User: The target is an OmpA/MotB family protein from Sphingomonadales.

Target sequence: MLALREGAAKIARIRQLVEQRMAADRRLQRLMRQVRMVETSDGVQIDLVDDADFSMFALGTTILTDEARALLGLIGARIAQDRGRLAVRGHTDALPYRPGARVNNWSLSAGRAEATRQALLSEGVAAARFRRIEGVAETEPLIGGDPADPRNRRISILLAD

Starting binder: GKKYVRITAELPSGELYIVYVPLSAEVDDVVAFMGRFLRRQPGITEDEIKDALKEFAEIAKKLLAVEEDSDDDGIEYTVRVADVIIRLRNVRVN

A model of the two together, with the target as the first chain:
Amino acid sequence: MLALREGAAKIARIRQLVEQRMAADRRLQRLMRQVRMVETSDGVQIDLVDDADFSMFALGTTILTDEARALLGLIGARIAQDRGRLAVRGHTDALPYRPGARVNNWSLSAGRAEATRQALLSEGVAAARFRRIEGVAETEPLIGGDPADPRNRRISILLAD
Amino acid sequence: GKKYVRITAELPSGELYIVYVPLSAEVDDVVAFMGRFLRRQPGITEDEIKDALKEFAEIAKKLLAVEEDSDDDGIEYTVRVADVIIRLRNVRVN
């Protein structure tokens, strides 16, 4: 008899609930392409990944786009039903920020992690579940070998056991 | 890996905030960031914030001036602001 691992079961439940909501809404289906879920030794890591056609935040800000709010709403509703602790990590690409403001990648990544926490709170995730809010700037690229790739901009949410 | 200043803030709730600041950062930008963080926290007076930011500025000057290729383990500094505990040290990140 094979036992399901807790992380794999969590991913399957997230996928199942998403599929139920997506049955009537192709926009939600398209937004889920920005979501990567990976089982790790610490729990399930949910990555919300930028690309050429999608951004979590307005350029150079900590303001969530409407698409990002919709995506966090979908994922947040499921996270609120879980009991595990949460960590939120903000990542940037390695390009210097350019619009003449004094905002740096390090401070931007920290502010974006906090904005994500606030969005999850508004979806009903209890404040006591958050253990770590981190801005790691460009130190942890998703796409090795291309520090400028927009997919390095992402929010990682760890749903711990 | 490159050297950073890791700043952590532990709230009385047990919640931990972490940021990695490159050695190229300006002290004034780090101080301003920490000021905005502290002003968001409940129960901290403006006088407490101003006193903490003076101490924080001196620590940031030391930690940001460290040479990139030194083999120093770096001292961990602690600044307590009301019930918030802030720790700062150099770290090397891959």
């Amino acid at each position: 008899m094979l036992a399901l691992r807790e992380g794999a079961a969590k991913i399957a439940r997230i996928r199942q609930l998403v599929e139920q909501r997506m049955a009537a809404d192709r926009r939600l289906q398209r937004l889920m392409r920005q979501v990567r879920m990976v089982e790790t030794s610490d729990g399930v890591q949910i990555d919300l990944v930028d690309d050429a056609d999608f951004s979590m935040f307005a350029l150079g800000t900590t303001i969530l786009t409407d698409e990002a709010r919709a995506l966090l709403g979908l994922i947040g509703a499921r996270i609120a039903q879980d009991r595990g602790r949460l960590a939120v990590r903000g990542h940037t690409d390695a390009l210097p920020y350019r619009p003449g403001a004094r905002v740096n990648n390090w401070s931007l990544s920290a502010g974006r992690a906090e904005a994500t926490r606030q969005a999850l709170l508004s979806e009903g995730v209890a404040a006591a579940r958050f253990r770590r809010i981190e801005g790691v700037a460009e130190t942890e690229p998703l796409i090795g070998g291309d520090p400028a790739d927009p997919r390095n901009r992402r929010i990682s949410i760890l749903l711990a056991d | 890996g490159k050297k950073y200043v890791r700043i952590t803030a532990e709230l009385p709730s047990g919640e931990l905030y972490i940021v990695y600041v490159p050695l190229s950062a300006e002290v004034d930008d780090v101080v301003a960031f920490m000021g905005r963080f502290l002003r968001r926290q409940p129960g901290i007076t403006e006088d407490e914030i101003k006193d903490a930011l003076k101490e924080f500025a001196e620590i940031a000057k030391k930690l940001l001036a460290v040479e990139e290729d030194s083999d120093d383990d770096g001292i961990e500094y602690t600044v307590r602001v009301a019930d918030v505990i802030i720790r700062l040290r150099n770290v090397r990140v891959n």

Reply: All structures and binding effects described here are computed predictions, not measurements.

User: Say we engineer Y20->F + V21->T + V30->L into the binder. Y20, on strand 2, pairs its backbone with target G135 and touches V136, while V21 and helix residue V30 rest against target W106. Gain, loss, or no real change?

Reply: A large predicted loss, so the starting design remains the incumbent. The variant has no reliable docked structure. Polar threonine and bulkier leucine may disturb the nonpolar surface meeting W106, but the lost tyrosine hydroxyl could also matter.

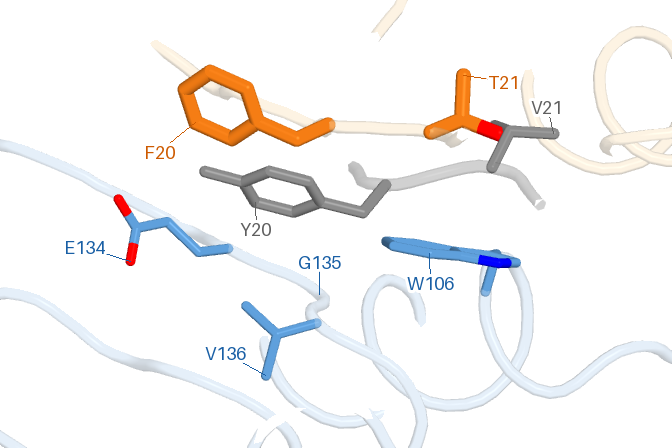
Y20->F and V21->T near target W106, E134, G135 and V136, with old side chains gray, new ones orange and target residues blue. Throughout, dashed lines are the polar contacts of just the one model drawn; the description keeps to bonds found in a majority of the models.

User: Binder E26, in a loop, and R39, in helix 1, make no lasting target contact. Does E26->D + R39->K outperform the incumbent?

Reply: Yes, it is predicted to bind better and becomes the incumbent. Both mutations preserve charge, and neither new residue settles against the target, so the contacts do not explain the gain.

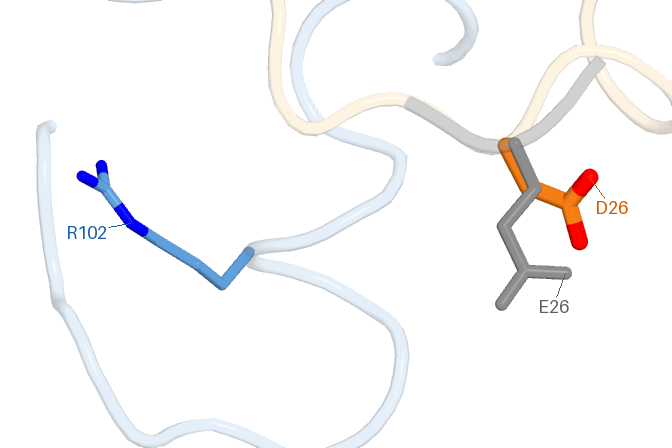
E26->D shown with target R102.

User: V19 lies against target W106 and A110, and helix residue F33 covers those and S107. Were the binder to carry V19->I + F33->H, how would it fare?

Reply: Likely far worse, with no dependable binding arrangement predicted. Histidine is smaller and more polar than phenylalanine and may cover this target helix poorly, while isoleucine could crowd it. Their effects cannot be separated here.

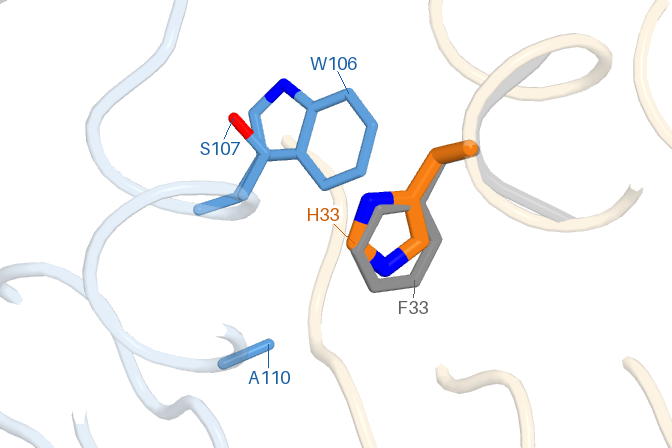
F33->H, laid onto the earlier design's pose, beside target W106, S107 and A110.

User: Say we introduce I18->M + V19->A. Binder I18 makes backbone hydrogen bonds to target I133 and G135 and touches E134; V19 meets target W106 and A110. Gain, loss, or neither?

Reply: A large computed loss, and the binder's placement becomes uncertain. Isoleucine and valine branch at the beta carbon, which favors strands. Replacing both may loosen the strand that pairs with the target, and alanine offers W106 less surface.

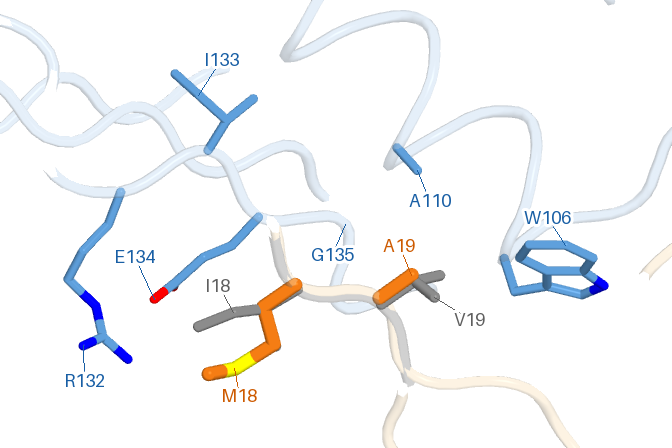
I18->M and V19->A with target W106, A110 and R132 through G135.

User: In the incumbent, strand 1 residue Y4 hydrogen-bonds to target E138 and touches T139, while E15, on strand 2, rests on target F130. Does Y4->A + E15->D do better?

Reply: No, it is predicted to underperform. A4 loses steady contact, and D15 only grazes target F130 and R131. Both side chains are shorter, so they probably fall short of their partners.

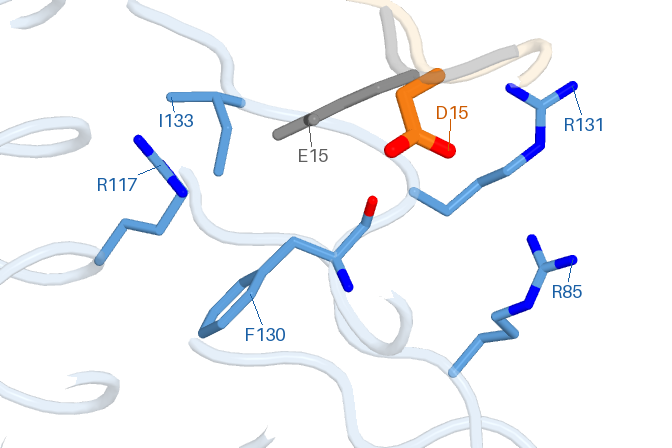
E15->D with target R85, R117, F130, R131 and I133.

User: Binder Y17 hydrogen-bonds to target R117 and lies on I133. Helix residue D29 skims target N104 and W106, and N90, on strand 4, has no stable contact. How would Y17->N + D29->A + N90->L fare?

Reply: Likely much worse, and no convincing complex emerges. I suspect Y17->N, since asparagine has neither tyrosine's reach nor its ring, though the other mutations could contribute.

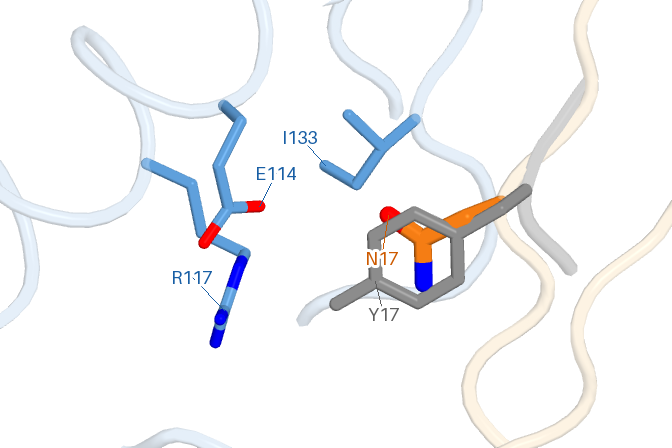
Y17->N beside target E114, R117 and I133.

User: Say we make E15->A + Y17->I + V19->I. On the target, these residues currently touch F130, then R117 and I133, then W106 and A110, respectively. Gain, loss, or neither?

Reply: A large predicted loss. I19 keeps valine's partners, and I17 still meets target I133 but forfeits the R117 hydrogen bond. A15 only brushes target F130 and R131. Binder L16 also leaves target R132, while D29 reaches target R102. Nonpolar bulk at 17 seems an incomplete substitute for tyrosine, although the blame may be shared.

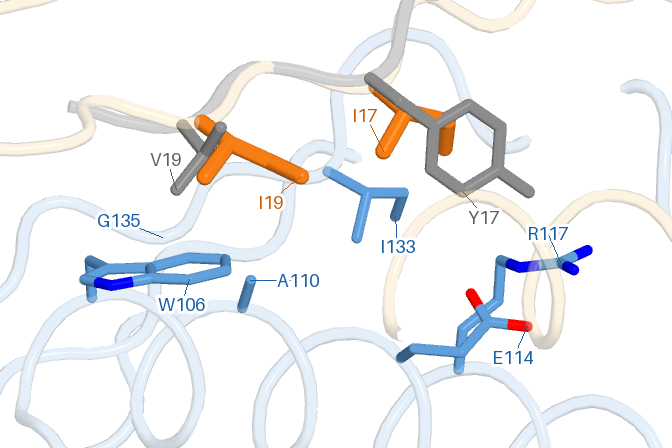
V19->I and Y17->I with target W106, A110, E114, R117, I133 and G135.

User: Binder E15 touches target F130. L16 pairs its backbone with target R131 and I133 and leans on R131 and R132. Does E15->P + L16->I beat the incumbent?

Reply: Yes, by a wide predicted margin, and it takes over. P15 nestles against target F130, R131 and I133, I16 retains the backbone pairing, and binder Y17 now presses on target E114. A nonpolar residue at 15 plausibly suits this partly hydrophobic patch better than glutamate, but neither mutation is tested alone.

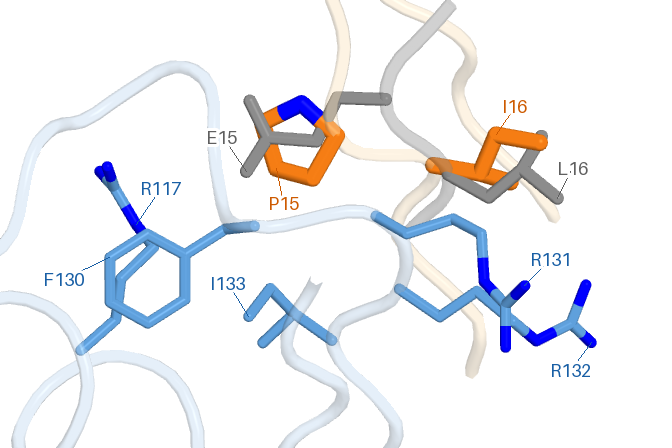
E15->P and L16->I with target R117 and F130 through I133.

User: Now Y4 touches target T139, P15 meets target F130, R131 and I133, and I16 supplies backbone pairing. Were the binder to carry Y4->R + P15->L + I16->L, how would it compare?

Reply: Likely better, making it the new incumbent. R4 forms a salt bridge with target E138 while keeping T139. L15 packs against target R117, F130 and R131, and L16 preserves the pairing. Binder Y20 trades its backbone bond to target G135 for a hydrogen bond and packing with E134, and F33 leaves target A110. The new charge pair and leucine's fit are both plausible contributors.

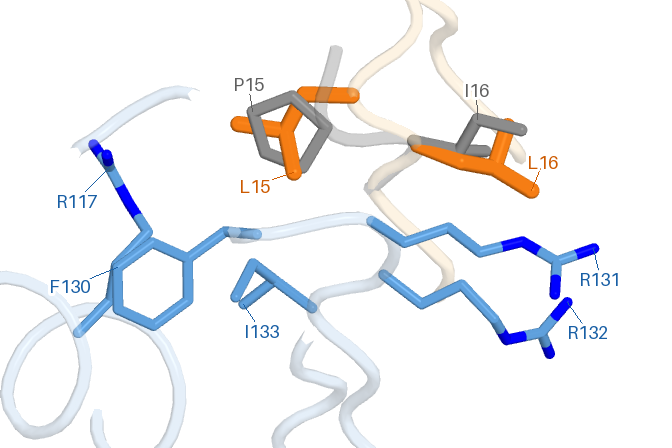
P15->L and I16->L with target R117 and F130 through I133.

User: Say we try I18->L + D26->T + N94->T. Binder I18 pairs with the target strand and touches its E134, D26 has no steady partner, and terminal N94 grazes target T139 and E140. Gain, loss, or neither?

Reply: A predicted loss. L18 keeps the backbone bonds and E134 and adds target R132, while binder F33 regains target A110. T26 stays clear, and T94 only skims T139. The contacts do not explain the drop; leucine's weaker strand preference is one possibility.

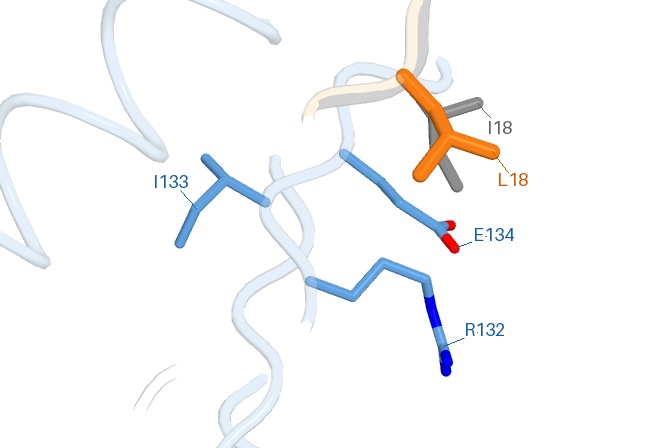
I18->L beside target R132, I133 and E134.

User: Binder L15 covers target R117, F130 and R131, I18 sits by target E134, and D29 just reaches target W106. Does L15->E + I18->R + D29->Q outperform the incumbent?

Reply: No, its predicted binding is much weaker, despite salt bridges from E15 to target R117 and from R18 to target E134. R18 keeps the backbone pairing but also approaches the target's positively charged R132. E15 retains F130 but loses R131, and Q29 makes only glancing contacts. Repulsion and reduced nonpolar packing may outweigh the new charge pairs.

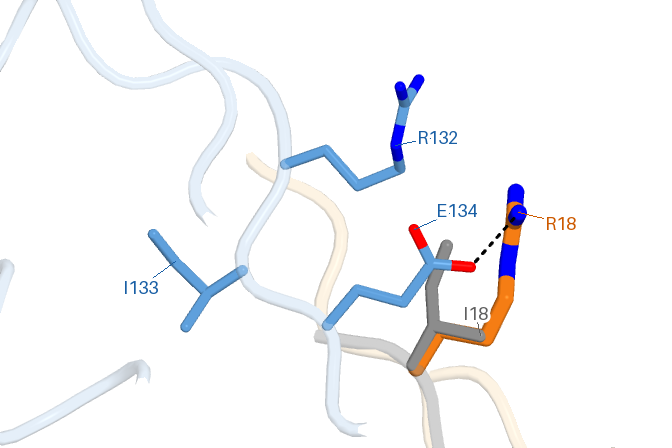
I18->R beside target R132, I133 and E134.

User: Binder R4 bridges to target E138 and touches T139, I18 rests on target E134, and D26 remains unengaged. How would R4->K + I18->F + D26->S fare?

Reply: Likely far worse. K4 keeps T139 but misses the salt bridge, and S26 has no steady contact. F18 stays paired and spreads across target R132 and E134, while binder Y20 shifts from E134 back to target G135. Lysine may lack arginine's reach, and the phenyl ring may fit awkwardly between the charged side chains.

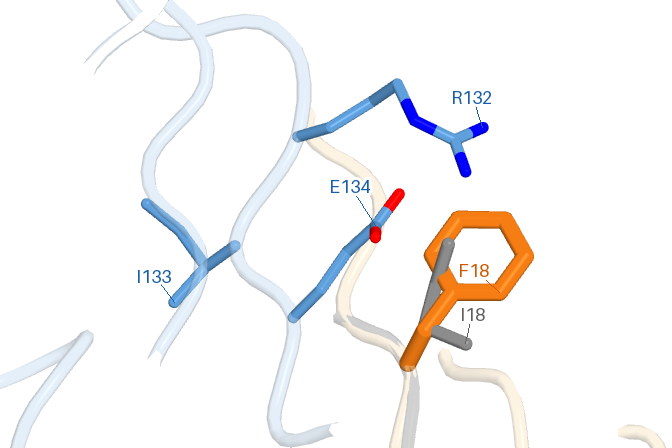
I18->F beside target R132, I133 and E134.

User: Say we introduce L16->K + V93->I. Binder L16 bonds through its backbone to target R131 and I133, and V93, on strand 4, touches target T139. Gain, loss, or neither?

Reply: No real change is predicted, so the incumbent stays. K16 and I93 keep those contacts, and binder I18 picks up target R132. Position 16 seems to work mainly through its backbone, which would explain why even a charged side chain is tolerated.

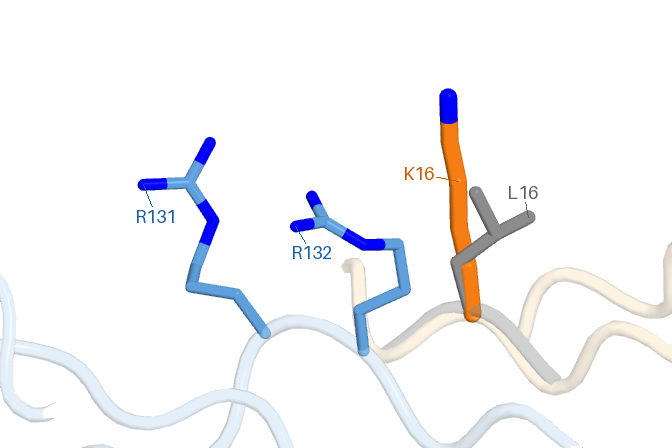
L16->K with target R131 and R132.

User: Binder D26 has no lasting contact, and N94 lightly touches target T139 and E140. Does D26->Q + N94->S improve on the incumbent?

Reply: No, they are predicted to perform alike, and neither mutation is kept. Q26 remains unengaged, S94 skims T139, and binder F33 picks up target A110. These peripheral positions appear tolerant, hinting that I18->L drove the loss when it came with threonines here.

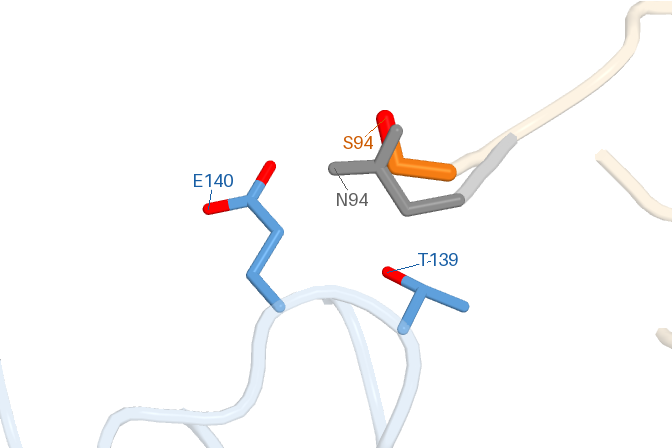
N94->S near target T139 and E140.

User: Binder R4 bridges to target E138, and loop residue S13 has no steady partner. Y17 hydrogen-bonds to target E114 and R117 and packs against E114 and I133. How would R4->Y + S13->N + Y17->N fare?

Reply: Likely far worse. Y4 holds only T139, N13 stays clear, and N17 loses the hydrogen bonds, merely brushing I133. Binder Y20 again swaps target E134 for G135. Giving up both the salt bridge and tyrosine's link to the target helix probably accounts for the drop.

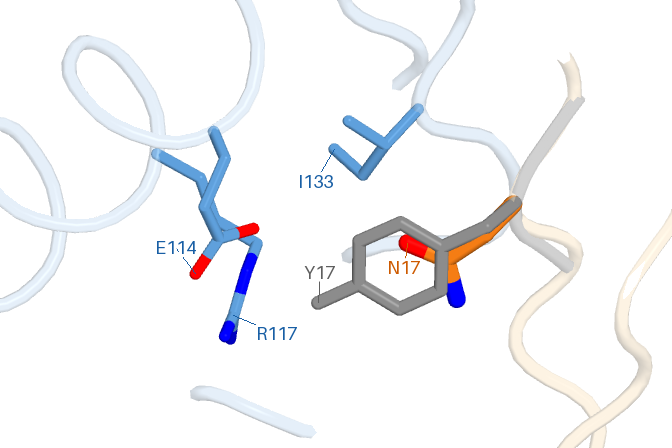
Y17->N with target E114, R117 and I133.

User: Say we make L15->Y + I18->L + V19->L. Binder L15 meets target R117, F130 and R131, I18 pairs with the target strand, and V19 touches target W106. Gain, loss, or neither?

Reply: A large predicted loss, with no trustworthy docked structure. Tyrosine may be too bulky at 15, and the leucines remove beta branching from the pairing strand. No single mutation can be blamed.

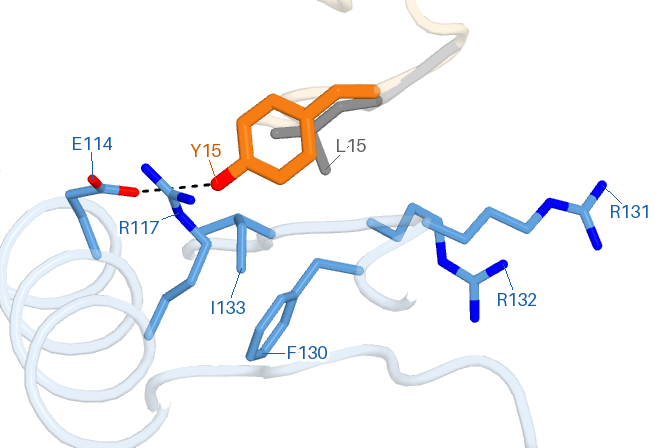
L15->Y with target E114, R117 and F130 through I133.

User: Which design is best overall?

Reply: The one carrying Y4->R + E15->L + E26->D + R39->K relative to the start. It is predicted to bind far better than the starting design, with a confidently modelled interface.

Final binder: GKKRVRITAELPSGLLYIVYVPLSADVDDVVAFMGRFLKRQPGITEDEIKDALKEFAEIAKKLLAVEEDSDDDGIEYTVRVADVIIRLRNVRVN

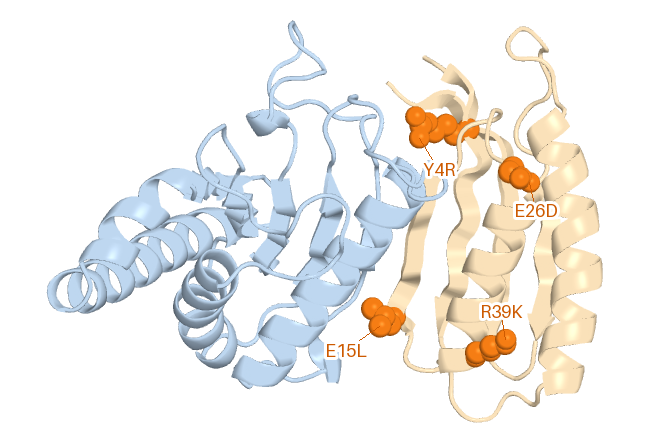
The whole final complex, with the target pale blue, the binder pale orange and side chains that differ from the start as orange spheres.

User: What does this target want from a binder?

Reply: The predictions favor a strand laid alongside the target's own, with binder positions 16 and 18 making backbone hydrogen bonds to target R131, I133 and G135. Position 16 accepts varied side chains, whereas every design replacing I18 or V19 does worse, always alongside other mutations.

They also favor a nonpolar cluster of binder V19, V21, P22, V30 and F33 around target W106, and a medium-sized nonpolar residue at 15, leucine or proline, against target F130. Binder Y17 links target E114, R117 and I133, and Y20 engages target E134 and V136. Arginine at 4 pairs with target E138, while valine or isoleucine at 93 meets target T139.

The predictions argue against shortening the side chains at 4 or 17, adding polarity around target W106, placing acidic or aromatic residues at 15, or putting a positive charge at 18 beside target R132.